# Antibody Fv variants against an AsnC family transcriptional regulator

The binder, an antibody Fv, covered a patch of strands and adjoining helix on an AsnC family transcriptional regulator from Chromatiales. Its light chain lay mainly over the strands, and its heavy chain along the helix.

Target sequence: MDTEELHLQVLRLLDDNPHLSQRQIAGELGLSVGKTNYAVRSVIERGWVKAQNFSHSPNKRRYLYRLTPAGVSEKAQLAYRHLQRKRAEHERLMQEIEQLRAEVEAADKTPAADDAPTRNPGQS

Starting design: VH: QLQLQESGPGLVKPSETLTLTCTVSGGSVSDLISAWVWIRQPPGKGLEWIGHIVVLRSISYNPSLKSRVTVSVDTSKNQFSLKLNSVAATDTALYYCARLLAEDGSLALDIWGQGTLVTVSS VL: QSALTQPASVSGSPGQSITISCTGTSSDIGDYNYVSWYQQHPGKAPELMIYKVSKRPSGVSDRFSGSKSGNTASLTISGLQAEDEADYYCSSFTFDRALVFGGGTKLTVL

Backbone model:
């Protein structure tokens, strides 16, 4: 997973689920806790996310996460670039499918290759 | 060169709804690096944020005004708008629209309209 | 009303340096770098002077500089000139994405 994909996944997850623990974030993303810590710190240090500790929470110590306006913009920009890549891939695949379809049709229309001169048309 | 221009009534009666529109030229209201912002300034007073919309979908409002305010975007006209319900004399102010540049964490109001004065009076 | 505290006024003589302070909280200023400063001449719209604490947009004189320490951001104007006489506002963001302005500082050039 490249850095842009990681940032997009983190920003999406925190935007939709602002109360997750880092362990829960790691589970959702399929990452180690250490790599998750680094990714979350990265988006905070870049100014895309603010974190607040619930020090007055009665039973669980969790952070509340909030995307800043810059984080909302970055998430949108990353999603747009990802969409552009997916659209380009789709166009490439459609061209490949059409080429394969044409090759299959050509093979089906090619007469059985034989060396015999028996291709004389009857009569017709 | 992005430019912003406010339009709307200069005089509104108490209890009515104030509607202001900001026309964006030289750029797109749909761009991914902008938030579109409404700010007001009562005569002789400071700047007060009213609300903004980021990337056409993330809307935030000043908590003191939230019950009365709506910000919206019309992409077909390249405009964004402010509605403020149930106005009173304390809503008399110079109203600005502005662009908040959000690219790379800038978060700066780099483009402002000229402002339009709205007086609430019977 | 204002979450950011500025002095109501400051004054200086031409050629001097002055500093305007803007004090907030750790979530507004201390831990994050989204402080901006705006200059407003009478009858005019505000103009961006500093963003991201210390960055100048193109066209703004290098006599304007910004910094922060702890929960206080500062705008410094060196080589004070008559045209610097204006109102100055700081701004930042709260945890909940609210844009907040300071109350404004009137700068008088003596």
């Amino acid at each position: 997973m490249d850095t842009e994909e990681l940032h997009l996944q983190v920003l999406r997850l925190l935007d939709d689920n602002p109360h997750l623990s880092q362990r829960q974030i790691a589970g959702e993303l399929g990452l180690s806790v250490g790599k998750t810590n680094y990714a979350v710190r990265s988006v905070i240090e870049r100014g895309w996310v603010k974190a607040q500790n619930f020090s007055h929470s009665p039973n669980k110590r969790r952070y509340l996460y909030r995307l800043t306006p810059a984080g909302v913009s970055e998430k949108a920009q990353l999603a747009y670039r990802h969409l552009q890549r997916k659209r380009a891939e789709h166009e490439r695949l459609m061209q490949e499918i059409e080429q394969l379809r044409a090759e299959v049709e050509a093979a089906d229309k090619t007469p059985a290759a034989d060396d015999a001169p028996t291709r004389n048309p009857g009569q017709s | 060169q992005l430019q912003l221009q406010e339009s709307g009534p200069g005089l509104v009666k108490p209890s009515e709804t104030l509607t202001l529109t900001c026309t964006v030229s030289g750029g797109s209201v749909s761009d991914l690096i902008s938030a579109w912002v409404w700010i007001r300034q009562p005569p002789g007073k400071g700047l007060e944020w009213i609300g903004h919309i980021v990337v056409l979908r993330s809307i935030s409002y000043n908590p003191s005004l939230k019950s009365r305010v709506t910000v919206s975007v019309d992409t077909s006209k390249n405009q964004f708008s402010l509605k403020l319900n149930s106005v009173a004399a304390t809503d008399t102010a110079l109203y600005y629209c502005a662009r908040l540049l959000a690219e790379d964490g800038s978060l700066a109001l780099d483009i402002w309209g000229q402002g339009t004065l709205v007086t609430v009076s019977s | 009303q204002s979450a950011l505290t500025q002095p109501a006024s400051v004054s200086g003589s031409p050629g001097q340096s002055i500093t305007i302070s803007c004090t907030g909280t750790s979530s507004d200023i201390g831990d994050y770098n989204y402080v901006s400063w705006y200059q407003q001449h009478p009858g005019k719209a505000p103009e961006l002077m500093i963003y991201k604490v210390s960055k100048r947009p193109s066209g703004v004189s290098d006599r304007f500089s910004g910094s922060k320490s702890g929960n206080t951001a500062s705008l410094t104007i060196s080589g004070l000139q008559a045209e610097d006489e204006a109102d100055y506002y700081c701004s930042s963001f709260t945890f909940d994405r609210a844009l907040v302005f300071g109350g404004g500082t009137k700068l008088t050039v003596l």

Binder residues carry the prefix H: (heavy) or L: (light) and are numbered sequentially along each chain; target residues have no prefix. All structures and all gains or losses in binding were computed, and none was checked by experiment. Each step added a mutation to the incumbent, the best design up to that point, and was compared with it.

## Step 1: H:S58F

H:S58F was predicted to bind far more weakly than the starting design. The serine, in CDR-H2, had rested against V72. The variant could not be placed reliably on the target, so the cause of the loss remained unclear.

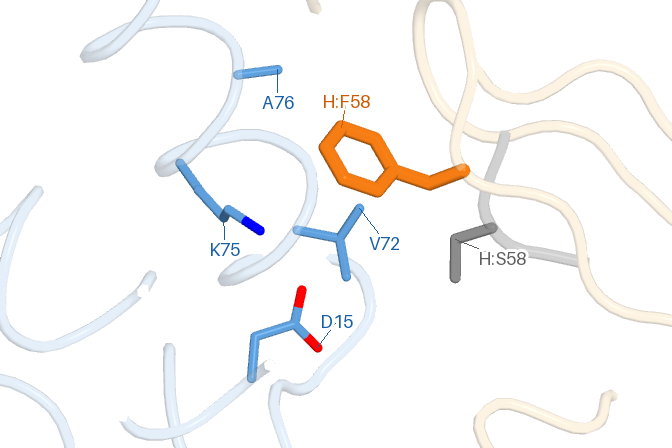
H:S58F with D15, V72, K75 and A76, showing the old side chain in gray, the new one in orange and target residues in blue. The close-ups each come from a single predicted structure, whose polar contacts are dashed; the text goes by what most predictions agree on, which may be fewer bonds.

## Step 2: L:R97F

With L:R97F, predicted affinity fell sharply. Despite the nearby positive charge of R66, this CDR-L3 arginine had lain along R66, L67, T68 and P69 and hydrogen-bonded to the L67 backbone. No dependable model emerged, but a phenyl ring cannot donate that bond, which probably outweighed any relief of repulsion.

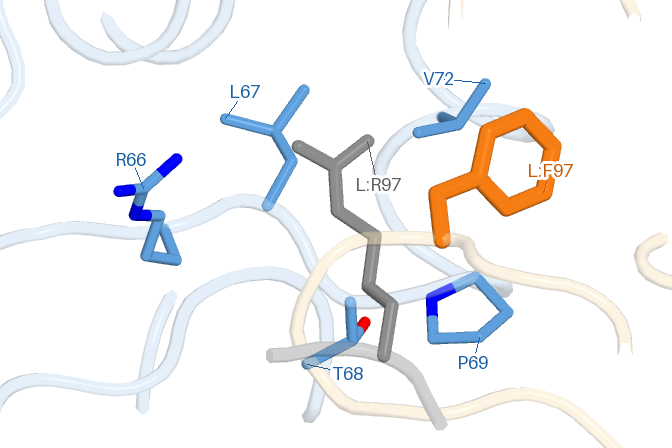
L:R97F beside R66, L67, T68, P69 and V72.

## Step 3: H:A102V

H:A102V was predicted to be severely damaging. The CDR-H3 alanine had only grazed P69, A70 and S73. A branched valine may have crowded the loop, although the variant's placement was too uncertain to show this.

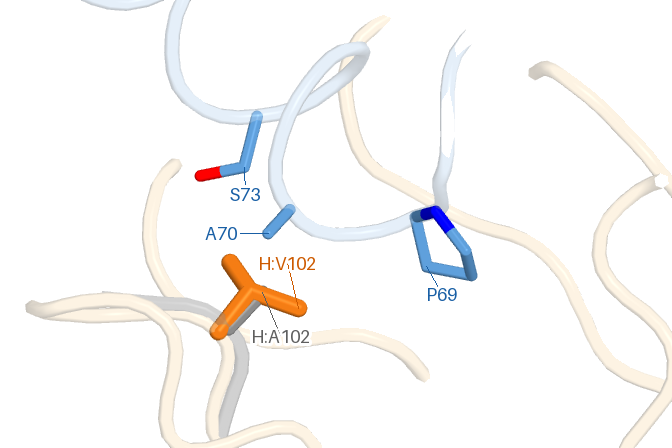
H:A102V overlaid on the incumbent's pose, near P69, A70 and S73.

## Step 4: H:L32S

Predicted binding became much weaker with H:L32S. In CDR-H1, the leucine had packed against Q77 and Y80 while its backbone hydrogen-bonded to S73. The new arrangement was unresolved, but a small polar serine would be unlikely to replace that packing.

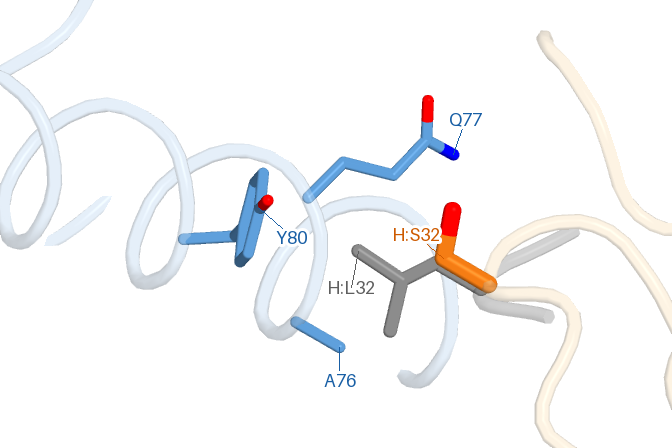
H:L32S laid onto the incumbent's pose, with A76, Q77 and Y80.

## Step 5: L:D96Q

L:D96Q brought a large fall in predicted affinity. The CDR-L3 aspartate had formed a salt bridge with R66. Losing the negative charge was a plausible cause, though no trustworthy complex was obtained with glutamine.

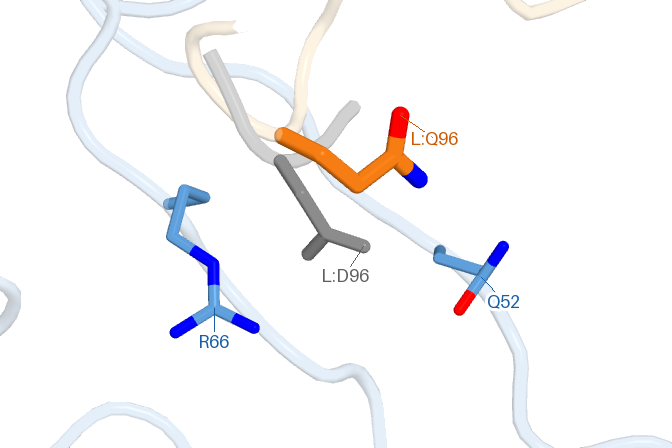
L:D96Q superimposed on the incumbent's pose, beside Q52 and R66.

## Step 6: L:Y32G

The L:Y32G variant was predicted to bind more weakly. The CDR-L1 tyrosine had leaned on K50 and hydrogen-bonded to the A51 backbone. Glycine has no side chain for either role, which presumably explained the loss; its own position stayed uncertain.

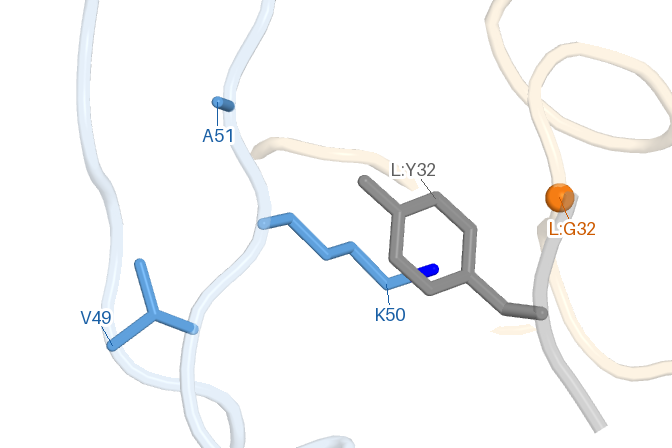
L:Y32G with V49, K50 and A51.

## Step 7: H:L100I

H:L100I lowered predicted affinity steeply. This CDR-H3 leucine had made only marginal contact with P69, and the variant had no well-defined binding mode. The contacts did not explain so large an effect.

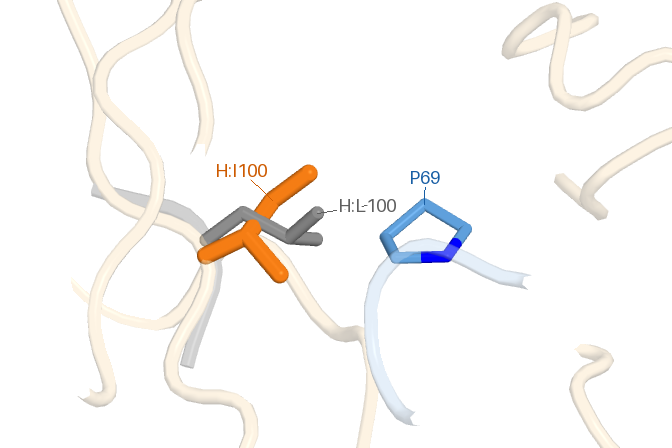
H:L100I overlaid on the incumbent's pose, near P69.

## Step 8: L:F95M

L:F95M was predicted to be highly damaging. The CDR-L3 phenylalanine had spanned both strands, touching K50, A51, Q52, L64, Y65 and R66. Flexible methionine may have covered that surface less well than a flat ring, though its contacts could not be established.

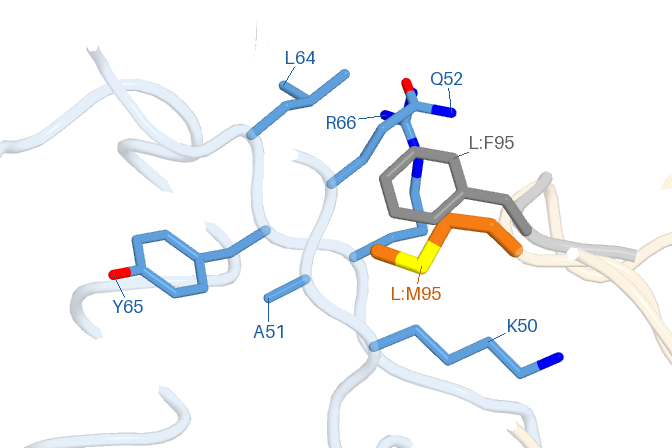
L:F95M in the incumbent's pose, with K50 to Q52 and L64 to R66.

## Step 9: L:S27M

The design carrying L:S27M was predicted to bind much more weakly. This CDR-L1 serine had hydrogen-bonded to K50 through its own backbone, as methionine could in principle also do. Without a reliable model of the variant, the loss went unexplained.

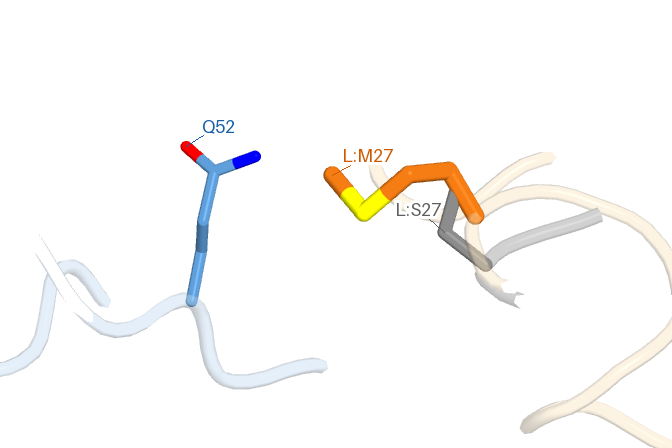
L:S27M laid onto the incumbent's pose, next to Q52.

## Step 10: L:Y32F

Predicted affinity dropped greatly with L:Y32F. Phenylalanine kept the ring that had met K50 but lacked the hydroxyl, suggesting that the bond to the A51 backbone mattered. The variant's placement was doubtful, and why it fared worse than glycine was unclear.

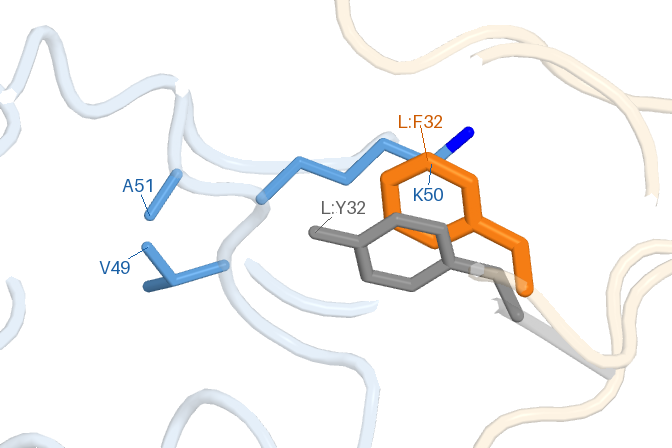
L:Y32F superimposed on the incumbent's pose, with V49, K50 and A51.

## Step 11: L:F95G

L:F95G weakened predicted binding severely. It removed the ring lying across the strands and left no convincing bound arrangement. Together with the methionine result, this pointed to a need for broad aromatic packing here.

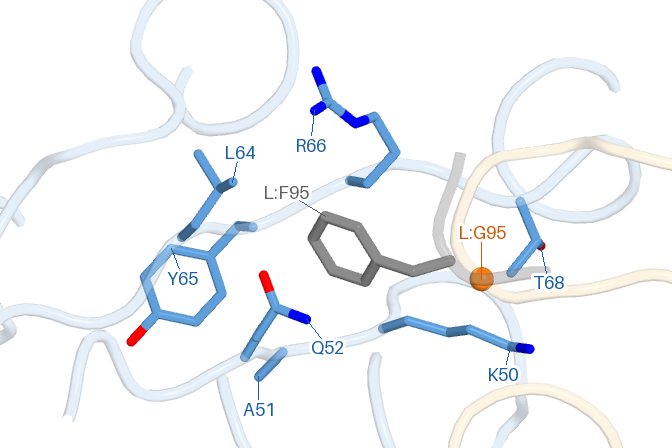
L:F95G in the incumbent's pose, with K50 to Q52, L64 to R66 and T68.

## Step 12: H:S58Y

H:S58Y was predicted to bind more tightly, and it replaced the starting design as the incumbent. Where serine had touched only V72, tyrosine packed against both V72 and D15 and hydrogen-bonded to D15 and K75. Since phenylalanine had done so poorly here, the hydroxyl was probably decisive. It can both donate and accept hydrogen bonds, which suits a site with a carboxylate and a lysine amino group.

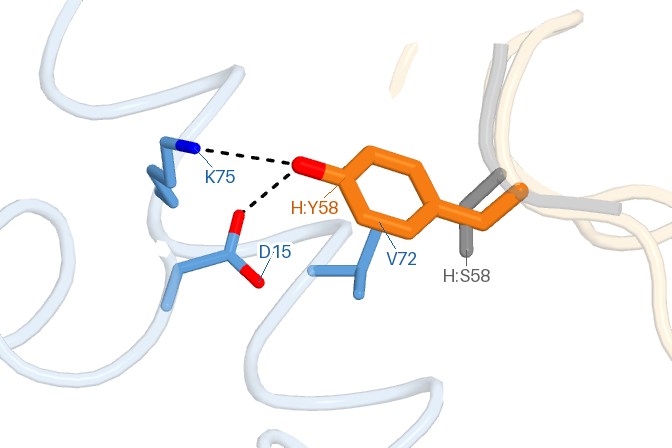
H:S58Y with D15, V72 and K75.

## Step 13: H:D104Y

Added to that incumbent, H:D104Y was predicted to be strongly damaging and was not kept. The CDR-H3 aspartate had made no persistent contact with the target. Tyrosine reached R46 and W48, but elsewhere L:R97 lost its packing against P69. The new contact may have shifted the binder at the expense of its existing fit.

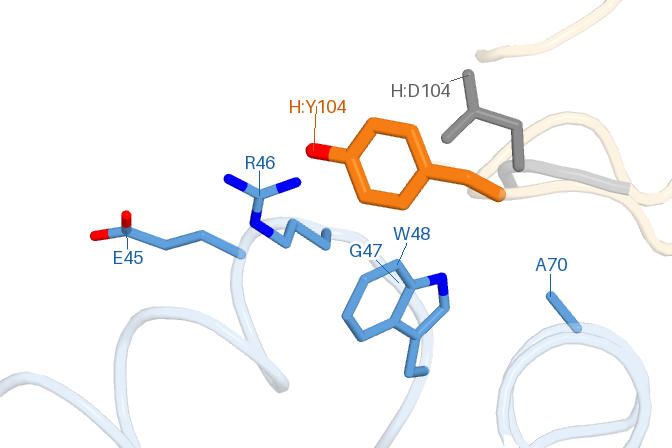
H:D104Y with E45, R46, G47, W48 and A70.

## Step 14: H:I33G

Predicted affinity rose with H:I33G, which was carried forward alongside H:S58Y. The CDR-H1 isoleucine had pressed against Q77, whereas glycine only brushed S73 and Q77. Direct contacts therefore did not account for the gain. Less bulk or greater backbone freedom may have let the loop settle against the helix.

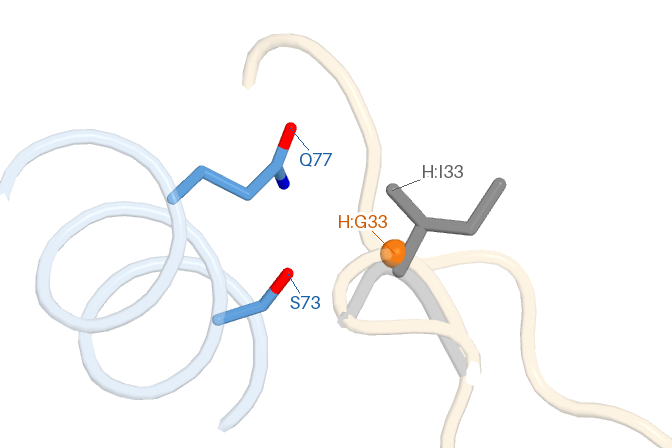
H:I33G beside S73 and Q77.

## Step 15: L:Y34F

L:Y34F was predicted to be advantageous and joined the incumbent. This CDR-L1 position lost its hydrogen bond to the G47 backbone, while the ring stayed against G47, K50 and T68. A hydroxyl must shed water to enter an interface, and this one's bond perhaps did not repay that cost.

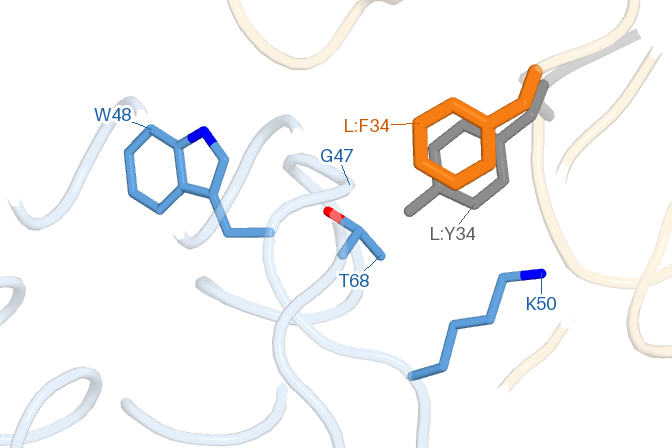
L:Y34F with G47, W48, K50 and T68.

## Step 16: L:T94G

L:T94G was predicted to be tolerated, with essentially no change, and the incumbent stood. Threonine and glycine each made only glancing contact with K50, so this CDR-L3 side chain seemed to contribute little.

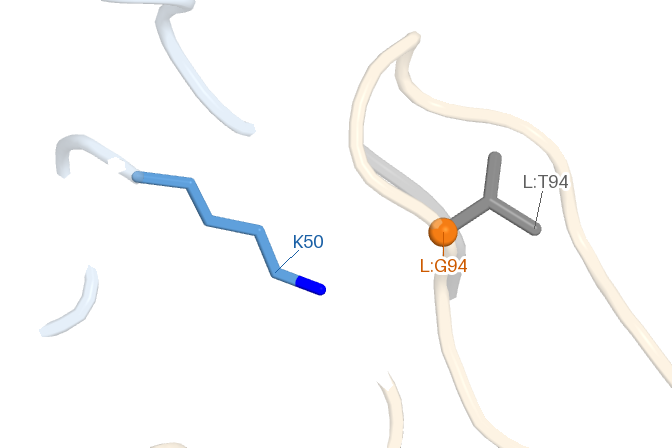
L:T94G near K50.

## Step 17: L:D96Y

With L:D96Y, predicted affinity fell, and aspartate was retained. The salt bridge to R66 gave way to faint contacts with Q52 and R66. As with glutamine, a neutral side chain appeared unable to make up for the charge pair.

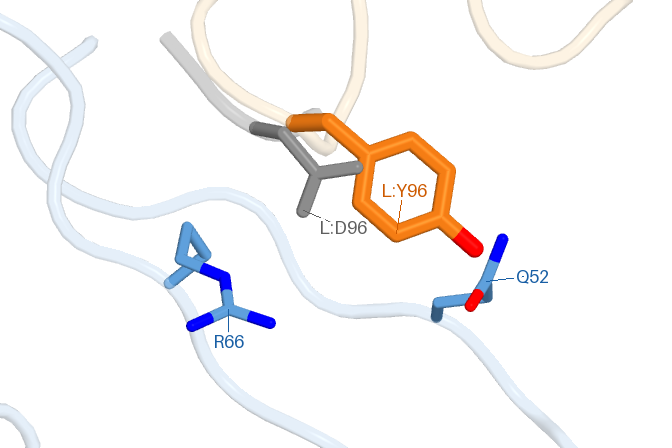
L:D96Y beside Q52 and R66.

## The design with H:I33G, H:S58Y and L:Y34F

The best design of the series carried these three mutations. Its interface was modelled with confidence, and it was predicted to bind far more tightly than the starting design.

Final design: VH: QLQLQESGPGLVKPSETLTLTCTVSGGSVSDLGSAWVWIRQPPGKGLEWIGHIVVLRYISYNPSLKSRVTVSVDTSKNQFSLKLNSVAATDTALYYCARLLAEDGSLALDIWGQGTLVTVSS VL: QSALTQPASVSGSPGQSITISCTGTSSDIGDYNFVSWYQQHPGKAPELMIYKVSKRPSGVSDRFSGSKSGNTASLTISGLQAEDEADYYCSSFTFDRALVFGGGTKLTVL

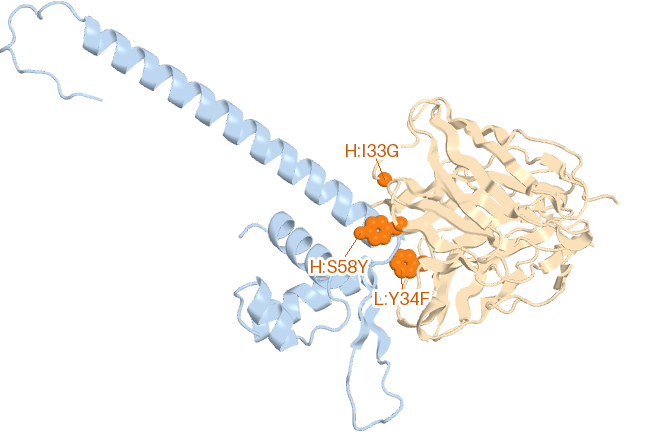
The whole final complex, with the target in pale blue, the binder in pale orange and the side chains that differ from the start as orange spheres.

## What the predictions favored against this target

Over the strands, the predictions favored an aromatic ring at L:F95, a hydroxyl-bearing ring at L:Y32 for the A51 backbone, a negative charge at L:D96 opposite R66, and a long hydrogen-bond donor at L:R97 for the L67 backbone. The backbones of L:S27 and L:F93 held K50.

Along the helix, nonpolar packing came from H:L32, H:V54, H:V55 and H:L107, while H:Y58 added polar bonds to D15 and K75. Small residues were preferred at H:G33 and H:A102. The value of a tyrosine hydroxyl depended on its partners: it was favored at H:Y58 and L:Y32, whereas a plain ring did better at L:F34.

The predictions argued against replacing the ring across the strands, neutralizing the partner of R66, or making H:L32 small and polar. They also disfavored methionine at L:S27, isoleucine at H:L100 and tyrosine at H:D104, where sparse side-chain contact with the target had not meant freedom to mutate.